User: How can an antibody grip a mostly hydrophobic, largely helical surface that offers few polar groups to steer it? The target is the C-terminal part of a possible streptomycin 6-kinase from Actinomycetes.

Target sequence: MIDPKPYVGDPTYDVLQHMLDHVDRLAADPVGFASRIAGLLGLDRERLRLWLFARCVEGSIDQPRLWHIAAMLHL

Starting Fv: VH: QVQLVQSGAEVKKPGASVKVSCETSGYTFTNYAISWVRQAPGHGLEWMGWIYPLIGFTNYAQKLQGRVTMTTDTSTSTAYMELRSLRSDDTAVYYCARQDGPNIKDSYWGQGTLVTVSS VL: DIQMTQSPSSVSASVGDRVTITCRASQGISNYLAWFQHKPGKAPKLLIYAASNLASGVPSRFSGSGSGTDFTLTISSLQPEDFATYYCQQGYDPRSTFGQGTRLEIK

Computed backbone of the complex, before any changes:
């Protein structure tokens, strides 16, 4: 079974948008940034990390920095 | 335990296509990318490309662009690699592998599939 | 694509020897480098990831070092089971590449 993709209105979706809008902060400590936000907002830590990784892989076509962020997130 | 099991050996003529399957088990299929790597006789390992099943994202080696297609079937946890317009220098052992993350932290390999291209 | 150049192309050594194999990237790749051992008829086996981390189940006689463009795999005391071909692989670019390989033979 596949964890569902976050959708508009899903708190995980909103957090992903926020983190990707702050790439410098994200790049500094992606795992820590994600874990802290998940903890503060009561989100599923593993689901957030999975979809953050996926978004970074997808975005790396246009933003090479995201590939390196994905490396730090590695599943 | 993570396991990757590939389809059997194939013999093809130049100009044909081949599609190799890689059935996975022991992990959540969509969470990890599958890479395809080949080795021609007398040559080293050659990275062909990879697919990330969760989002359908693919990346192919530049020399194979236009000739290779990688797909997945999430209902069977199976990855596929199709190589078209085969030439004799495509004769190789083809491997699928789950390589964890861009730094290649863990690596699980299929047993390899021999594809022979001959007249 | 990032080119990975290994040296030497082959090395002949005796059991107990210290063997060093190098890998040079055509551009900086940080520590995004893995080392593999490959024996005929078997799938490649991961030895080192992220340039210097020993993979699970790999003997401590294997070690990796380097960052940027120059990387080294060292076998501190060669064993009979270490005769194989060794490859580096970069993951710095989404289009990964392998080095051409270094064949390690028994003298």
């Amino acid at each position: 079974m596949i964890d569902p993709k976050p959708y508009v209105g899903d708190p995980t979706y909103d957090v992903l948008q926020h983190m990707l809008d702050h790439v410098d902060r994200l790049a500094a400590d992606p795992v820590g940034f994600a874990s802290r936000i998940a903890g503060l907002l009561g989100l599923d830590r593993e689901r957030l990390r999975l979809w953050l990784f996926a978004r970074c892989v997808e975005g790396s076509i246009d933003q090479p920095r995201l590939w390196h962020i994905a490396a730090m997130l590695h599943l | 335990q993570v396991q990757l099991v590939q389809s059997g050996a194939e013999v093809k003529k130049p100009g044909a296509s081949v599609k190799v399957s890689c059935e996975t088990s022991g992990y959540t299929f969509t969470n990890y990318a599958i890479s395809w790597v080949r080795q021609a006789p007398g040559h080293g390992l050659e990275w062909m490309g990879w697919i990330y099943p969760l989002i359908g994202f693919t990346n192919y080696a530049q020399k194979l662009q236009g000739r290779v297609t990688m797909t997945t079937d999430t209902s069977t946890s199976t990855a596929y690699m199709e190589l078209r317009s085969l030439r004799s220098d495509d004769t190789a052992v083809y491997y699928c592998a789950r390589q964890d993350g861009p730094n290649i932290k863990d690596s699980y390999w299929g047993q390899g599939t021999l594809v022979t291209v001959s007249s | 694509d990032i080119q990975m150049t290994q040296s030497p192309s082959s090395v002949s050594a005796s059991v107990g020897d210290r063997v060093t194999i190098t890998c040079r990237a055509s551009q900086g790749i940080s520590n995004y480098l893995a080392w593999f051992q490959h024996k005929p008829g078997k799938a490649p086996k991961l030895l080192i990831y992220a340039a210097s981390n020993l993979a699970s189940g790999v003997p401590s006689r294997f070690s990796g070092s380097g960052s940027g463009t120059d990387f080294t795999l060292t076998i501190s005391s060669l064993q009979p089971e270490d005769f194989a071909t060794y490859y580096c692989q970069q993951g710095y670019d989404p289009r990964s590449t392998f080095g051409q390989g270094t064949r390690l033979e028994i003298k």

Advisor: Such surfaces generally call for closely matched shapes and well-placed hydrogen bonds. All structures and outcomes here are computed, and none is backed by experiment. Numbering is sequential along each chain; H: and L: mark heavy and light residues, and target residues are unprefixed. Each variant is compared with the template, the best design so far.

User: What about H:L54V with L:G91I? H:Leu54 rests against Leu50 and Trp51, and L:Gly91's backbone hydrogen-bonds to Trp67.

Advisor: The modelled interface deteriorates sharply, leaving no reliable binding mode. Valine may fall short, or isoleucine may crowd the hydrogen bond.

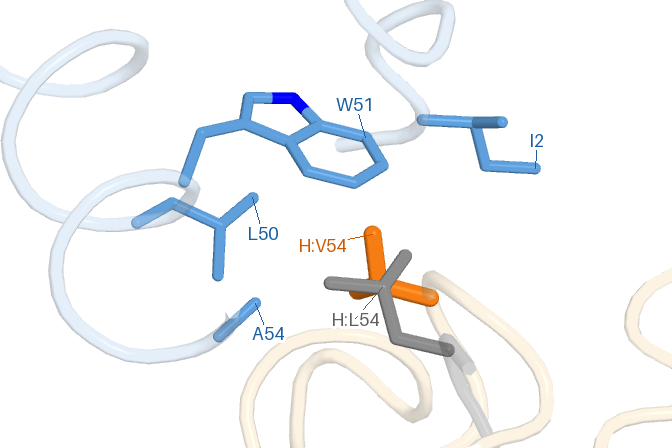
H:L54V near Leu50 and Trp51, with old side chains gray, new ones orange and target residues blue. Each close-up shows one of several predicted models, with close polar atoms joined by dashes; only those that persist from model to model count as bonds in the text.

User: And H:T30Q with H:G101F? H:Thr30 contacts Ile2, while H:Gly101 grazes His74.

Advisor: Predicted affinity increases, making this the template. H:Gln30 only brushes Ile2, but H:Phe101 meets Trp67, plausibly adding buried aromatic surface. H:Asn103 also gains contacts with Ala71 and Leu75.

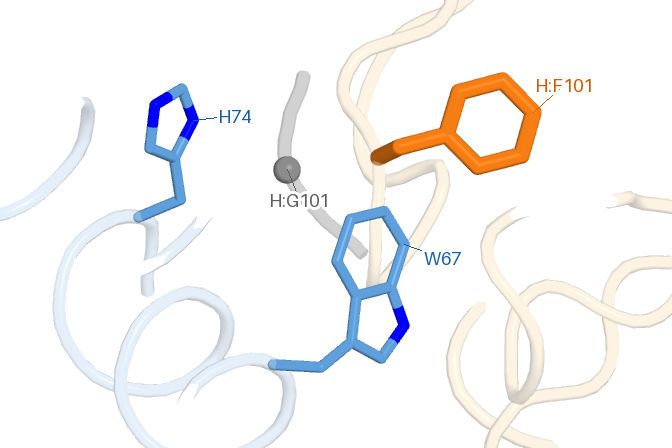
H:G101F with Trp67 and His74.

User: Take H:N31P, H:G56R and H:F57W. H:Asn31 touches Leu50, H:Gly56 has no lasting partner, and H:Phe57 lies against Glu58 and Ile61.

Advisor: The calculation strongly disfavors them. Proline keeps Leu50, tryptophan adds Val57, arginine finds no partner, and H:Asn103 trades Leu75 for packing against Ala71. These shifts hardly explain the drop.

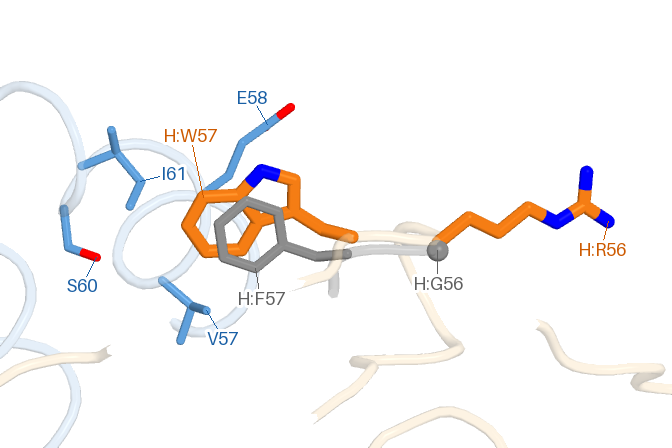
H:F57W and H:G56R near Val57, Glu58 and Ile61.

User: How about H:F57I and L:Y32E? H:Phe57 covers Glu58 and Ile61; L:Tyr32 hydrogen-bonds to His68 and leans on it and Ala71.

Advisor: Predicted affinity decreases. Isoleucine retains only Glu58, and glutamate keeps the hydrogen bond without the packing. Both rings may supply useful breadth.

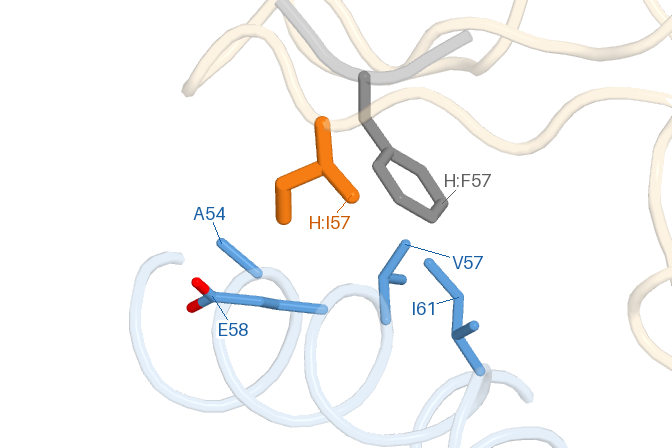
H:F57I near Glu58 and Ile61.

User: Suppose L:Y32M accompanies L:D93Y, replacing the tyrosine at His68 and Ala71 and an aspartate skimming Trp67.

Advisor: The modelled interface deteriorates badly, and docking becomes uncertain. Methionine lacks tyrosine's ring and hydroxyl, though added bulk at L:93 could also be responsible.

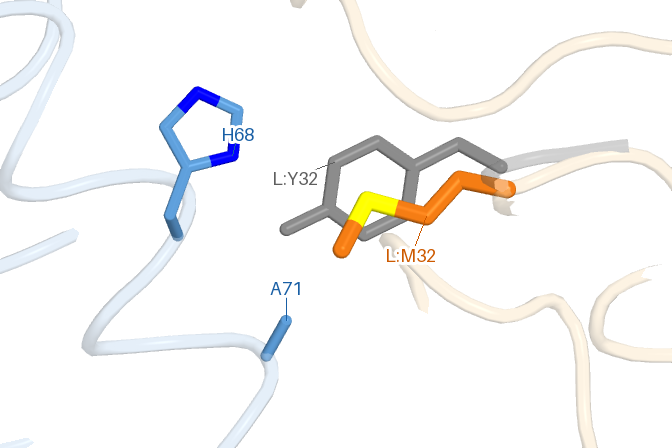
L:Y32M overlaid on the template's pose, near His68 and Ala71.

User: What of H:F57P and L:Y32R, replacing the rings against Glu58 and Ile61, and against His68 and Ala71?

Advisor: This pair is disfavored by the calculation. Proline loses steady contact, and arginine preserves only the His68 hydrogen bond, which seems insufficient without the packing.

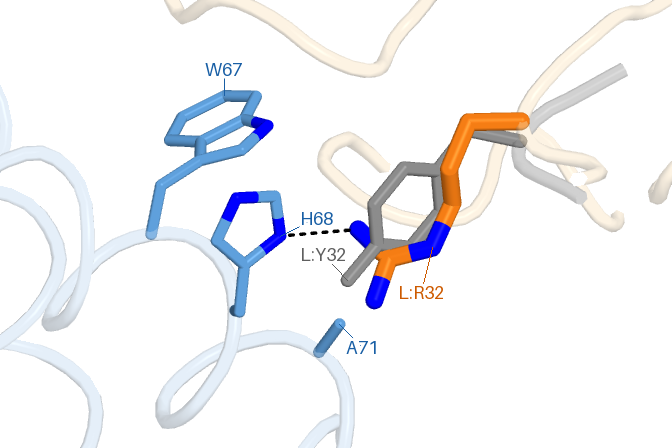
L:Y32R near Trp67, His68 and Ala71.

User: Consider H:P102T with L:P94R. Both prolines contact Trp67, and H:Pro102 also touches Ala70 and Ala71.

Advisor: Predicted affinity decreases. Arginine adds Ile61, but threonine loses Ala70, and H:Asn103 lets go of Ala71 and Leu75. The prolines may help hold their loops in shape.

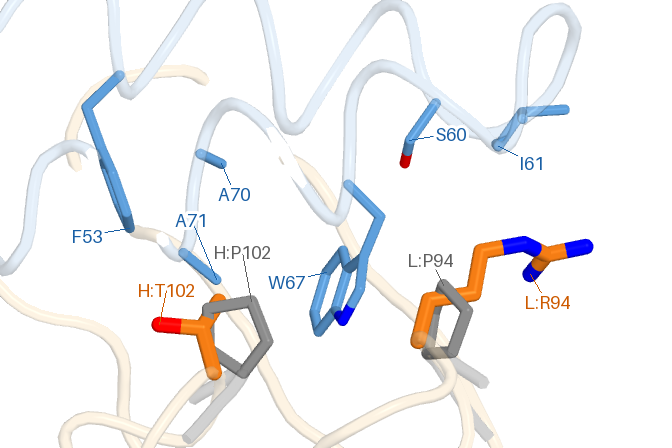
H:P102T and L:P94R near Ile61, Trp67, Ala70 and Ala71.

User: And H:Y52W, H:L54V and L:Y32S? H:Tyr52 spans Phe53, Ala54 and Val57; H:Leu54 meets Leu50 and Trp51; L:Tyr32 holds His68 and Ala71.

Advisor: The calculation heavily disfavors this variant and finds no dependable placement. With several packing residues resized together, the cause is unclear.

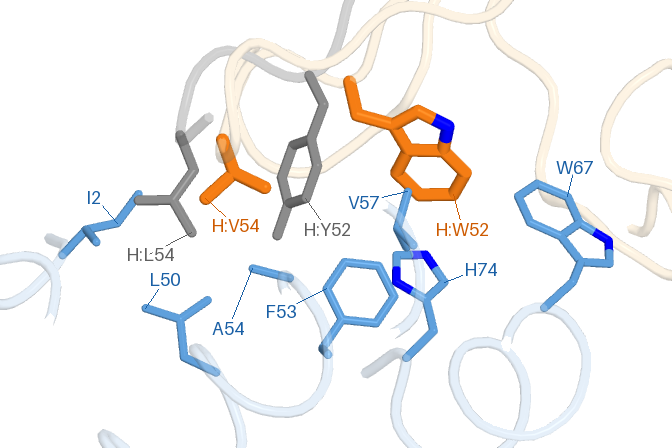
H:Y52W and H:L54V near Leu50, Phe53, Ala54 and Val57.

User: What about H:Q30E, H:Y52F and L:Y32L? H:Gln30 brushes Ile2, H:Tyr52 covers Phe53, Ala54 and Val57, and L:Tyr32 engages His68 and Ala71.

Advisor: The modelled interface deteriorates. Glutamate settles against Ile2 and phenylalanine keeps tyrosine's partners, but leucine scarcely reaches His68. That lost hydrogen bond and packing are the likeliest cost.

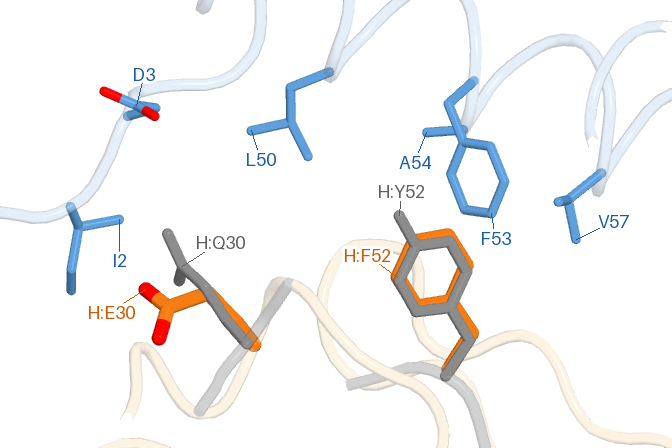
H:Y52F and H:Q30E near Ile2, Phe53, Ala54 and Val57.

User: Take H:Y52H with L:G91K, changing the ring over Phe53, Ala54 and Val57 and the glycine bonded to Trp67.

Advisor: Predicted affinity decreases steeply, with no convincing complex. Histidine may be too polar for that patch, and lysine may not fit where glycine does.

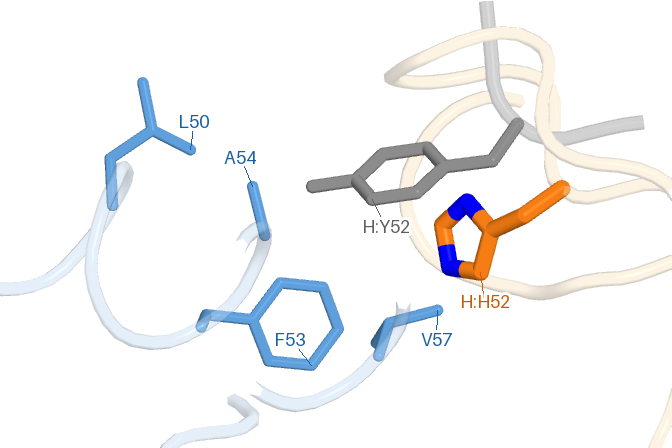
H:Y52H near Phe53, Ala54 and Val57.

User: How do H:N31P, H:F57W and H:N103I fare? H:Asn31 touches Leu50, and H:Phe57 touches Glu58 and Ile61. H:Asn103 contacts Leu75 and hydrogen-bonds to Ala71's backbone.

Advisor: The modelled interface improves, and all three enter the template. Proline moves to Ile2, tryptophan meets Val57 and Trp67, and isoleucine just grazes Ala71. H:Thr28 gains Ile2 and H:Phe101 gains Val57, as H:Trp50 cedes contacts. Hydrophobic repacking may outweigh the lost hydrogen bond. The same proline and tryptophan fare poorly alongside H:G56R, so context matters: the arginine may hurt, the isoleucine may help, or both.

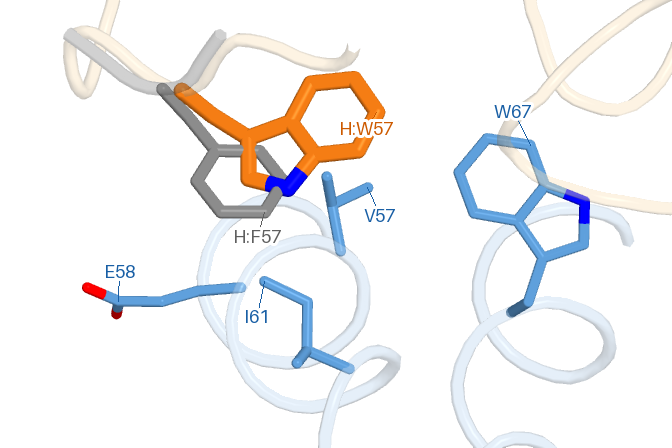
H:F57W near Val57, Ile61 and Trp67.

User: And H:Q99V alone? H:Gln99 makes no sustained target contact.

Advisor: It is favored by the calculation and joins the template. Valine makes no sustained contact either, so the effect is presumably indirect, perhaps through support of CDR-H3.

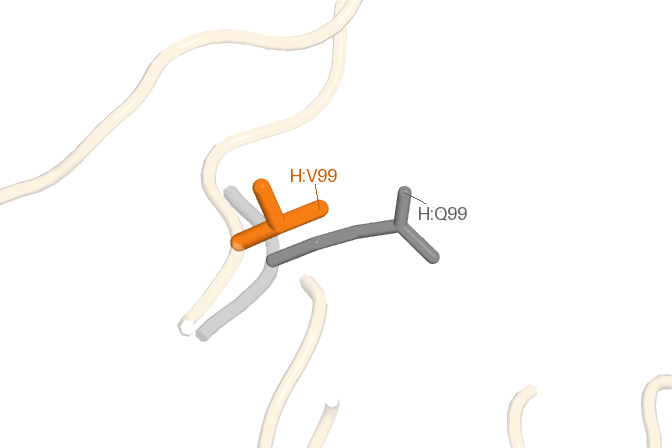
H:Q99V, with no target residue close enough to draw.

User: Consider H:T28S, H:P102K and L:G91K. H:Thr28 touches Ile2; H:Pro102 nestles among Phe53, Trp67, Ala70 and Ala71; L:Gly91 bonds to Trp67.

Advisor: The modelled interface deteriorates severely, and no trustworthy arrangement emerges. Either lysine could force a long, charged chain into snug, nonpolar surroundings.

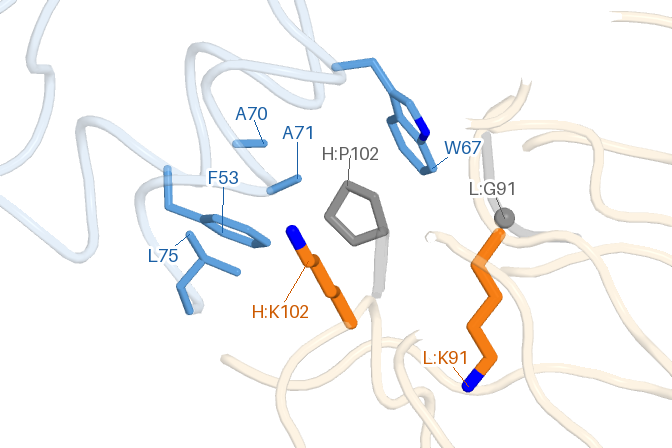
H:P102K and L:G91K overlaid on the template's pose, near Phe53, Trp67, Ala70 and Ala71.

User: What of H:P31E with L:Y92H? H:Pro31 contacts Ile2; L:Tyr92 lies against His68, its backbone hydrogen-bonding to Trp67.

Advisor: Predicted affinity decreases. Histidine preserves both interactions, while glutamate only skims Ile2 and Leu50. A carboxylate probably suits those hydrocarbon side chains poorly, though the swaps are not separated.

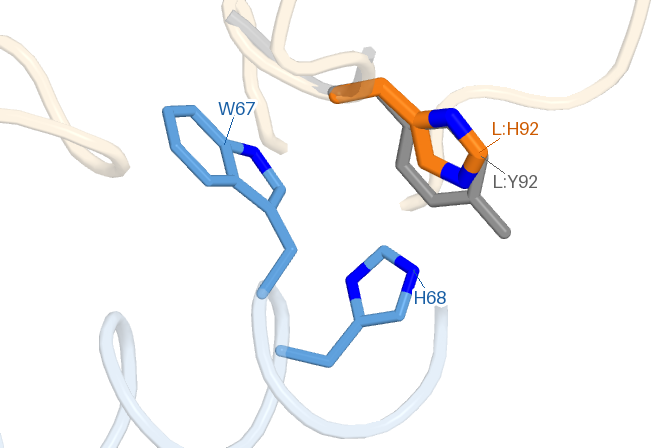
L:Y92H beside Trp67 and His68.

User: And H:Y52I, H:L54N and H:I55L? H:Tyr52 covers Phe53 and Ala54, H:Leu54 meets Leu50 and Trp51, and H:Ile55 touches Trp51, Ala54 and Glu58.

Advisor: They are strongly disfavored by the calculation, which cannot place the antibody reliably. Losing a ring, adding polarity and moving a branch could each spoil CDR-H2's fit.

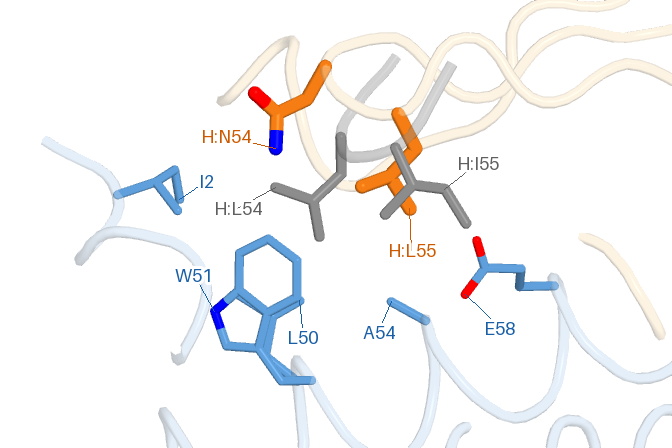
H:I55L and H:L54N overlaid on the template's pose, near Leu50, Trp51, Ala54 and Glu58.

User: What about H:L54Y alone, replacing the leucine against Leu50 and Trp51?

Advisor: Predicted affinity decreases sharply, without a credible binding mode. This swap is isolated, and tyrosine is probably too bulky. Variants with valine or asparagine here also fare badly, suggesting a need for leucine's particular shape.

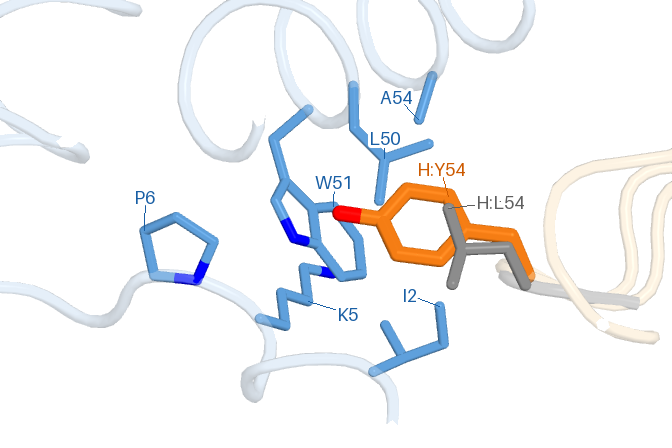
H:L54Y overlaid on the template's pose, near Ile2, Leu50 and Trp51.

User: Which design comes out best?

Advisor: The one carrying H:T30Q, H:N31P, H:F57W, H:Q99V, H:G101F and H:N103I. Its modelled interface is confidently placed and greatly improves on the start.

Its sequence: VH: QVQLVQSGAEVKKPGASVKVSCETSGYTFQPYAISWVRQAPGHGLEWMGWIYPLIGWTNYAQKLQGRVTMTTDTSTSTAYMELRSLRSDDTAVYYCARVDFPIIKDSYWGQGTLVTVSS VL: DIQMTQSPSSVSASVGDRVTITCRASQGISNYLAWFQHKPGKAPKLLIYAASNLASGVPSRFSGSGSGTDFTLTISSLQPEDFATYYCQQGYDPRSTFGQGTRLEIK

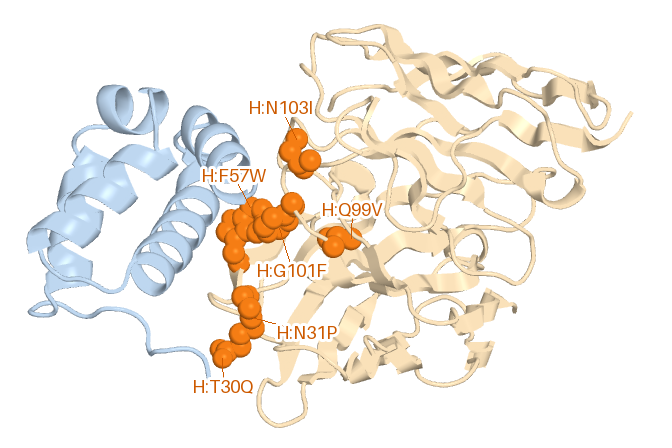
The whole final complex, target pale blue and binder pale orange, with side chains differing from the start as orange spheres.

User: So what does this target want?

Advisor: The predictions favor hydrophobic coverage along its helices. H:Leu54 and H:Ile55 supply aliphatic packing around Trp51, while H:Tyr52 lays a ring over Phe53 and Ala54. H:Trp57 and H:Phe101 provide aromatic surface at Val57 and Trp67, with H:Trp57 also hydrogen-bonding to Val57's backbone. Compact H:Pro102 and L:Pro94 join H:Trp50 around Trp67, which hydrogen-bonds to the backbones of L:Gly91 and L:Tyr92. L:Tyr32 offers His68 both a ring and a hydrogen bond. At the edge, H:Thr28 and H:Pro31 cover Ile2, and valine is favored at H:99 without direct contact.

The calculation disfavors variants that resize H:Leu54, add a side chain at L:Gly91, remove the ring at H:52, H:57 or L:32, or put charge beside the hydrophobic patches. Only H:Q99V and H:L54Y are evaluated singly, so the other preferences are inferred from combinations.